# Recognizing a helical surface on a DUF2383 protein

The target, a DUF2383 domain-containing protein from Alcaligenaceae, presents a mostly helical site where hydrocarbon side chains lie among acidic, basic and amide groups. A binder must cover the nonpolar surface without depriving those polar neighbors of partners. All structures and effects described here come from computation rather than experiment.

Target sequence, possibly one domain of the protein: MNANDHRLVMTELDALKQQVVSTIQKFEAAGLTAMLKDDYVALHTLEHRIMEMHHAHACAVETEHLHGVAVHEPD

Starting 87-residue minibinder: MKITKEDLEELKKEAEEFIKKNKLSDEEAKKRRDEVEAAEELAEFLNDDEGKPKEFSPKFQRAAKRPGSGFIVAILQIQLKKILEKQ

Each design is made from, and compared with, the best one so far, called the reference.

## Leu46Val

Binder Leu46, in helix 2, touches target Thr23, Lys26 and Phe27, and its backbone hydrogen-bonds to Lys26. I'd call Leu46Val a winner for predicted binding, and it becomes the reference. Valine keeps only Thr23 and the backbone bond, while binder Met1 gains target Ala15 and Leu16. The shorter side chain may let the binder settle more comfortably.

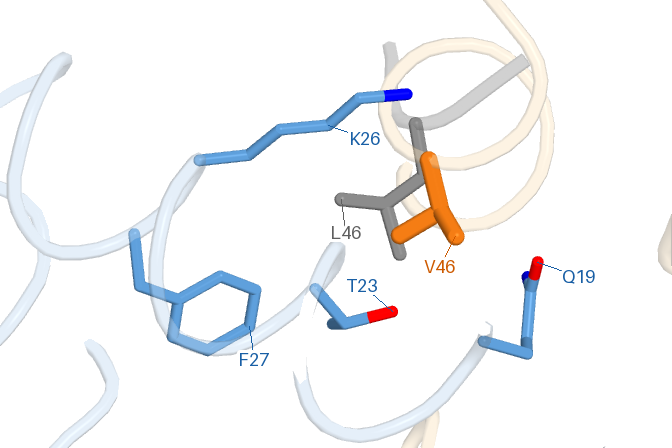
Leu46Val near target Gln19, Thr23, Lys26 and Phe27, with the old side chain gray, the new one orange and target residues blue. Each close-up shows one of several predicted models, with close polar atoms joined by dashes; the text follows the consensus of the predictions, so the two can differ.

## Phe71Met

Binder Phe71, in helix 4, hydrogen-bonds through its backbone to target Asp39. Once Phe71Met is made, the modelled interaction is greatly strengthened, and the replacement is kept. The bond persists, and binder Val73 gains contact with Asp39. A flexible chain may be easier to accommodate here than a rigid ring.

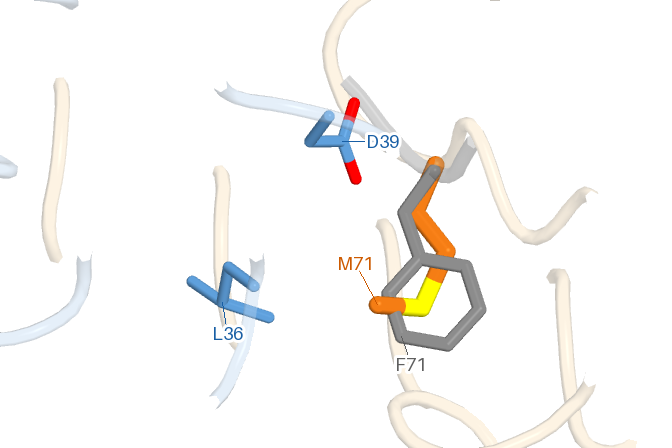
Phe71Met beside target Leu36 and Asp39.

## Phe60Val

Binder Phe60, in helix 3, rests against target Leu36. With Phe60Val, predicted binding goes up, giving a new reference. Valine only grazes target Met35, binder Leu42 loses target Phe27, and binder Val73 loses target Asp39. These thinner contacts do not explain the gain.

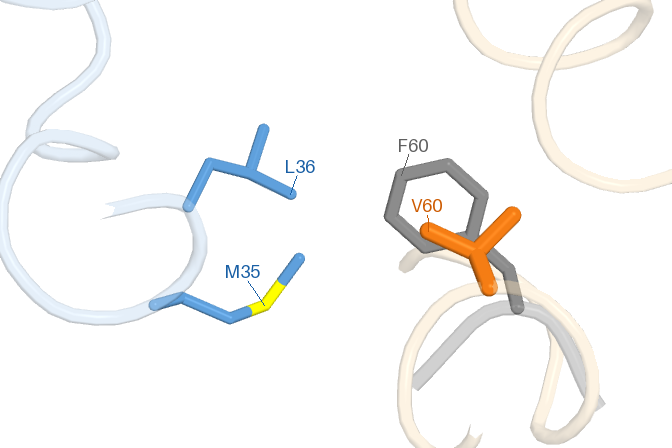
Phe60Val beside target Met35 and Leu36.

## Gln61Leu and Ile72Glu

Binder Gln61, in helix 3, brushes target Met35, while binder Ile72, in helix 4, makes a backbone hydrogen bond to target Asp39. I'd call the pair a heavy loser for predicted binding, so the reference stands. No reliable bound arrangement emerges. A carboxylate beside Asp39 could be repelled, though this design cannot separate the two replacements.

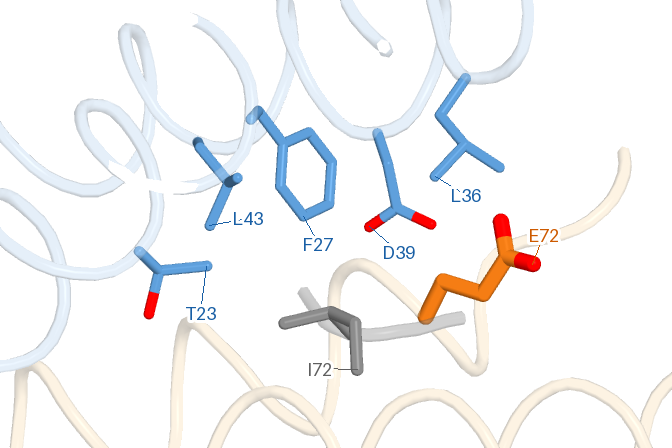
Ile72Glu, laid onto the earlier design's pose, near target Phe27, Leu36, Asp39 and Leu43.

## Leu80Ile

Binder Leu80, in helix 4, lies against target Leu16 and Met53. Once Leu80Ile is made, the computed interaction is severely undermined, and leucine stays. Isoleucine keeps both partners and adds target Leu46, but binder Leu76 loses target Val20 and binder Leu84 loses target Met53. Branching closer to the backbone probably disturbs how the helix sits.

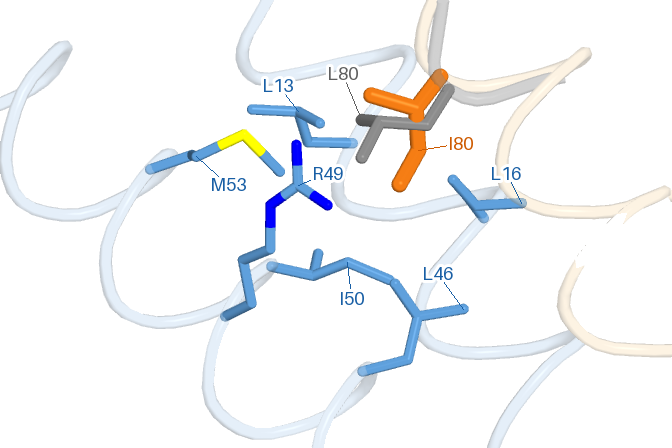
Leu80Ile among target Leu16, Leu46 and Met53.

## Pro67Asp

Binder Pro67, in a loop, makes glancing contact with target Asp38. Pro67Asp takes predicted binding down and is dropped. Aspartate is just as marginal a contact, and binder Leu76 loses target Val20. Like charges may repel, or the loop may miss proline's rigidity.

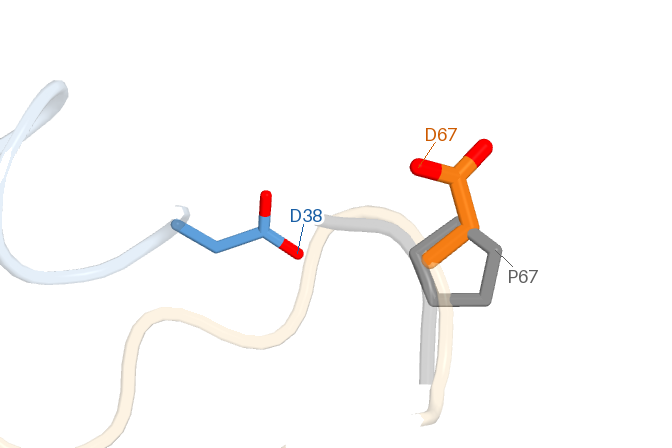
Pro67Asp beside target Asp38.

## Gln79Asn

Binder Gln79, in helix 4, leans on target Leu16. I'd call Gln79Asn neutral for predicted binding, and glutamine remains. The shorter amide scarcely reaches Leu16, which also loses binder Met1 but gains binder Leu76. Binder Leu80 picks up target Arg49, so gains and losses plausibly cancel.

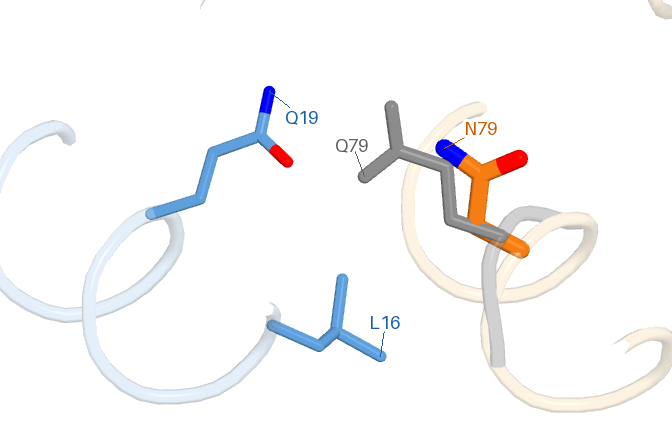
Gln79Asn near target Leu16 and Gln19.

## Ile83Leu

Binder Ile83, in helix 4, touches target Glu12, Leu13 and Leu16. Once Ile83Leu is made, the modelled interaction is about as strong as before, and the reference is unchanged. Leucine gives up Leu16 but holds the other two. This spot appears to accept either hydrocarbon shape.

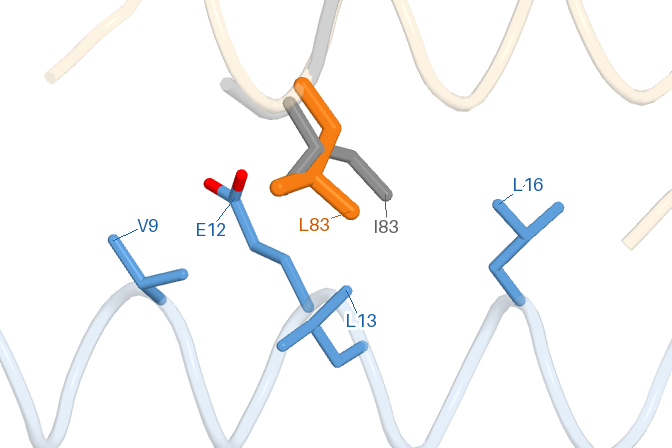
Ile83Leu among target Glu12, Leu13 and Leu16.

## Arg66Gln and Leu76Met

Binder Arg66, in a loop, skims target Asp38, and binder Leu76, in helix 4, contacts target Gln19 and Val20. With Arg66Gln and Leu76Met, predicted binding rises, and both enter the reference. Gln66 stays peripheral, Met76 extends its contacts to target Thr23, and binder Ala64 meets target Met35. Methionine's reach is a plausible cause, but neither replacement is tested alone.

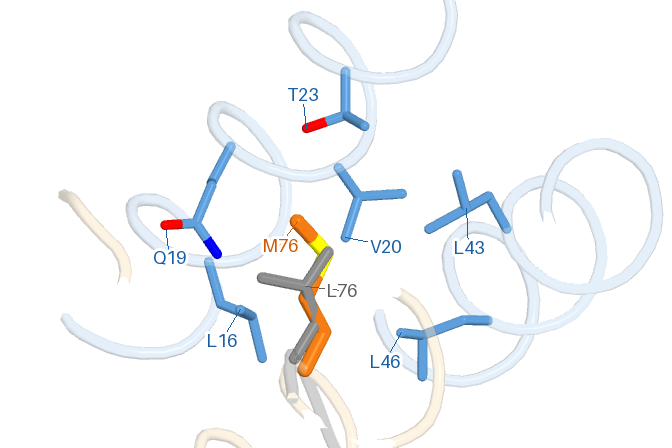
Leu76Met near target Gln19, Val20 and Thr23.

## Leu42Gln and Leu80Ile

Binder Leu42, in helix 2, covers target Leu36, and binder Leu80 meets target Leu16 and Met53. I'd call this combination a serious loser for predicted binding, and neither replacement is kept. The binder has no dependable placement. Leu80Ile was already costly alone, so any added penalty from setting an amide against Leu36 is uncertain.

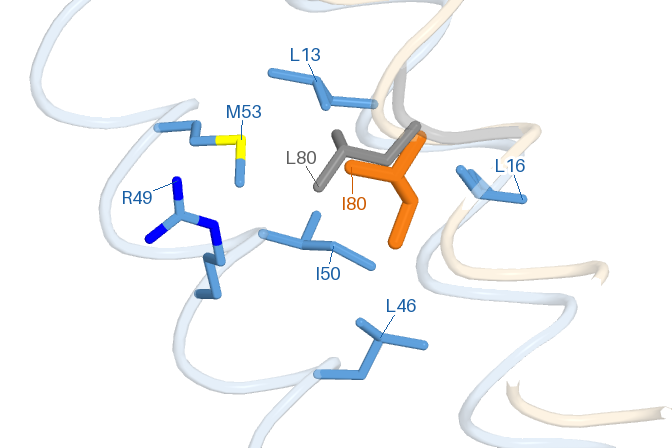
Leu80Ile near target Leu16, Leu46 and Met53.

## Met1Val and Leu42Trp

The binder's N-terminal Met1 touches target Ala15, Leu16 and Gln19, while binder Leu42 touches target Leu36. Once Met1Val and Leu42Trp are made, the computed interaction is much weaker, and the reference holds. Val1 retains Ala15 and makes a backbone hydrogen bond to Gln19; Trp42 adds target Phe27. However, binder Phe45, Val46 and Ala64 lose target Ala30, Thr23 and Met35, respectively. The bulky indole may displace helix 2, though its effect is not isolated.

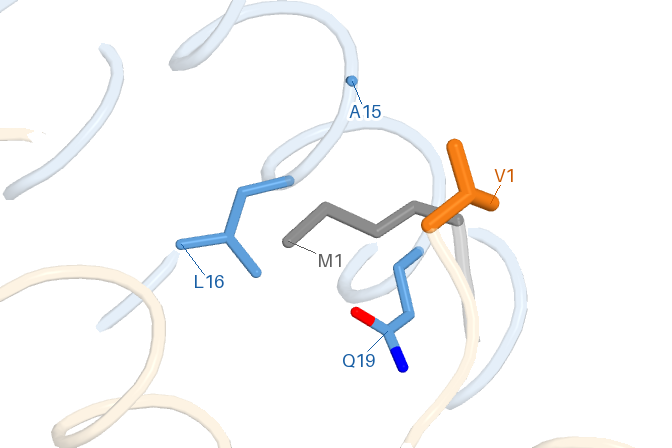
Met1Val near target Ala15, Leu16 and Gln19.

## Gln87Asn

The binder's C-terminal Gln87 contacts target Met1 and Val9. With Gln87Asn, predicted binding is flat, and the replacement is not adopted. Asparagine reaches both partners, suggesting that amide length matters little at this end.

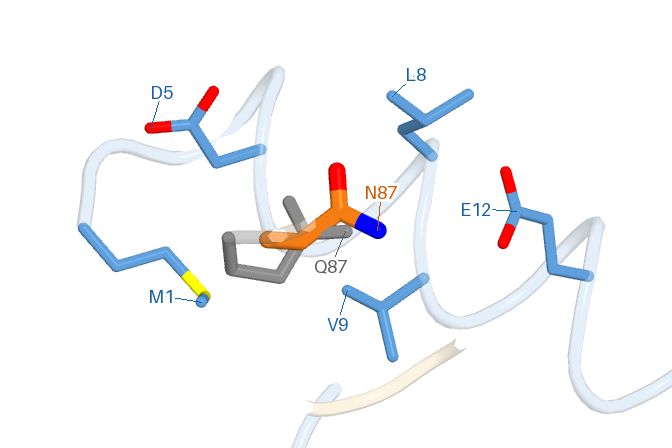
Gln87Asn near target Met1 and Val9.

## Pro67Ala and Ile72Thr

Binder Pro67 grazes target Asp38, while binder Ile72 both lies against target Asp39 and bonds to it through the backbone. I'd call these replacements a major loser for predicted binding, and both are discarded. Ala67 has no steady partner. Thr72 adds a hydrogen bond to Asp39, but binder Gly68 and Ser69 lose their backbone bonds to Asp38. The new bond apparently cannot offset a disturbed loop, which either replacement might cause.

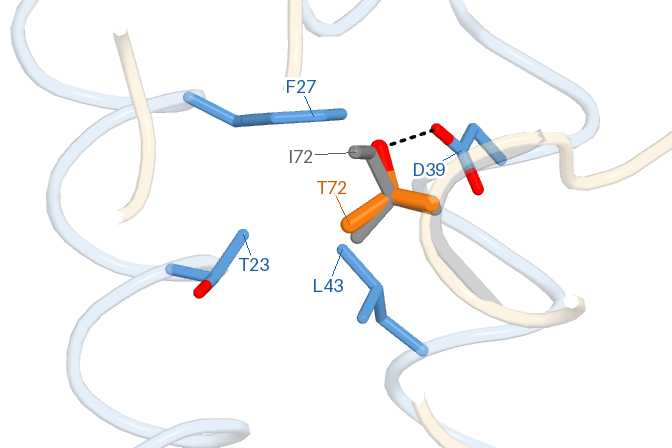
Ile72Thr near target Phe27, Asp39 and Leu43.

## Ile72Glu

Binder Ile72, with its nonpolar contact and backbone bond to target Asp39, is now replaced alone. Once Ile72Glu is made, the modelled interaction is badly undermined, so isoleucine stays. Again no credible bound arrangement appears, and this replacement could account for the earlier loss with Gln61Leu. Glutamate probably suffers both from the neighboring negative charge and from nonpolar surroundings.

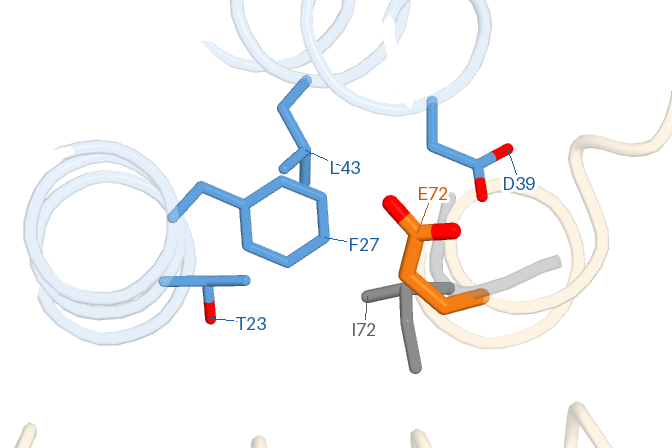
Ile72Glu near target Phe27, Asp39 and Leu43.

## Gln79His

In the current reference, binder Gln79 touches target Leu16 and hydrogen-bonds to target Gln19. With Gln79His, predicted binding falls, and the reference stands. Histidine keeps both interactions, but contacts shift elsewhere: binder Met76 and Gln77 gain target Leu46, binder Met1 and Ala64 lose contacts, and binder Ser69 trades its bond to target Asp38 for one to Asp39. Since asparagine was tolerated, the ring's bulk may be responsible.

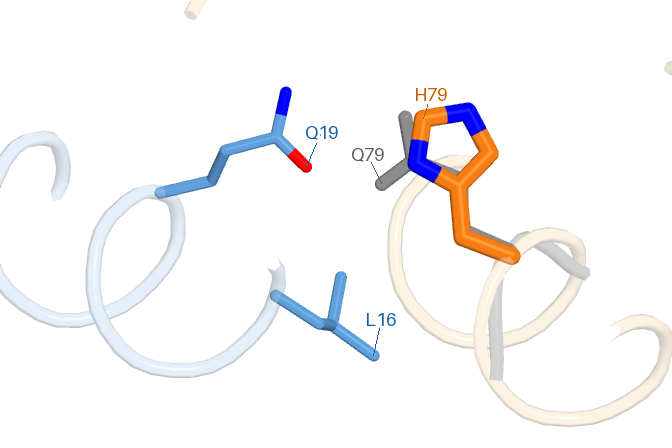
Gln79His near target Leu16 and Gln19.

## Met1Ala

Binder Met1 spans target Ala15, Leu16 and Gln19. I'd call Met1Ala neutral for predicted binding, and methionine is retained. Alanine offers only a backbone hydrogen bond to Gln19, and binder Ala64 loses target Met35. The terminal side chain seems dispensable, which casts further suspicion on tryptophan in the Met1Val and Leu42Trp pair.

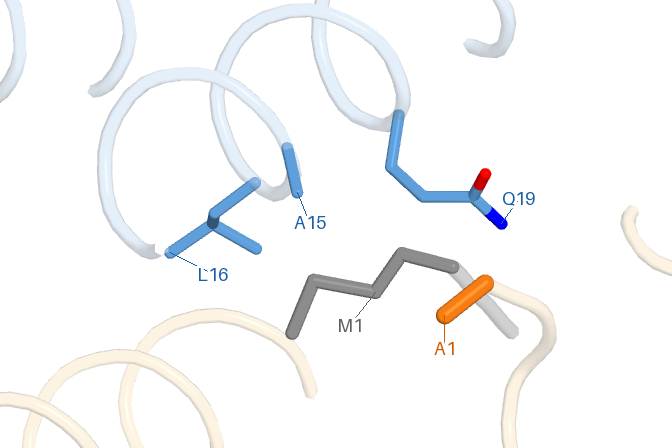
Met1Ala near target Ala15, Leu16 and Gln19.

## Asp48Gln

Binder Asp48, in a loop, hydrogen-bonds through its backbone to target Lys26. Once Asp48Gln is made, the computed interaction is essentially preserved, leaving the reference in place. The bond survives, although binder Phe45 loses target Ala30. A main-chain bond presumably has little need of the side chain's charge.

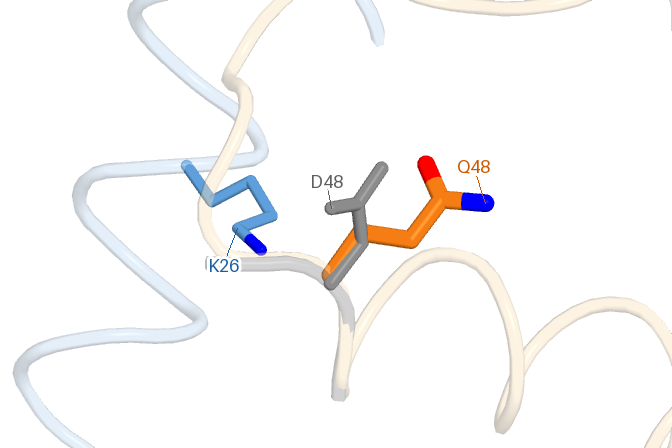
Asp48Gln beside target Lys26.

## Ile83Lys

Binder Ile83 sits against target Glu12, Leu13 and Leu16. With Ile83Lys, predicted binding drops sharply, and isoleucine is kept. Lysine loses Leu13 and forms no salt bridge with Glu12, while binder Lys86 loses its own bridge to that residue. Binder Gln79 also parts from target Leu16. A charge is probably ill suited to this leucine-lined spot, despite the nearby acid.

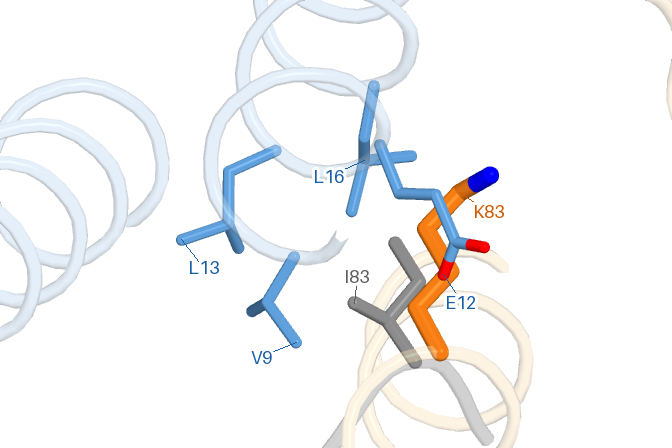
Ile83Lys among target Glu12, Leu13 and Leu16.

## What this target wants from a binder

The best design carries Leu46Val, Phe71Met, Phe60Val, Arg66Gln and Leu76Met. It is predicted to bind far better than the starting design, with a confidently modelled interface.

Final sequence: MKITKEDLEELKKEAEEFIKKNKLSDEEAKKRRDEVEAAEELAEFVNDDEGKPKEFSPKVQRAAKQPGSGMIVAIMQIQLKKILEKQ

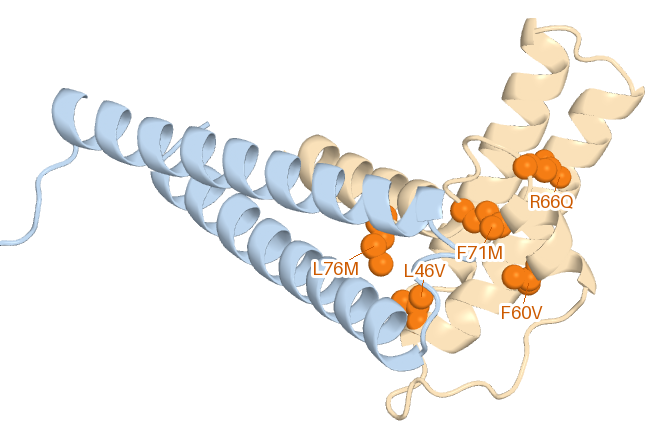
The final complex, with the target pale blue, the binder pale orange and side chains that differ from the start as orange spheres.

The predictions favor a nonpolar face on binder helix 4: Val73 against target Ala42 and Leu43, Met76 along target Gln19, Val20 and Thr23, Leu80 on target Leu16 and Met53, and isoleucine or leucine at binder position 83 beside target Leu13. Shape matters at binder position 80, where leucine is strongly preferred to its isomer.

Backbone hydrogen bonds secure the target's acidic pair, with binder Gly68 and Ser69 engaging Asp38, and binder Met71, Ile72 and Val73 engaging Asp39. Here the predictions favor methionine over phenylalanine at binder position 71 and keeping isoleucine at 72. Binder Leu42, Phe45 and Phe56 cover the target's nonpolar patch from Phe27 to Leu36, while compact valines outperform larger residues at binder positions 46 and 60. The binder's termini and position 48 tolerate the single replacements tried.

The predictions disfavor acids at binder positions 67 and 72, lysine at 83, and histidine in place of an amide at 79. Throughout, they favor side chains that suit the seating of the whole interface, since an extra local contact can accompany a large loss in expected binding.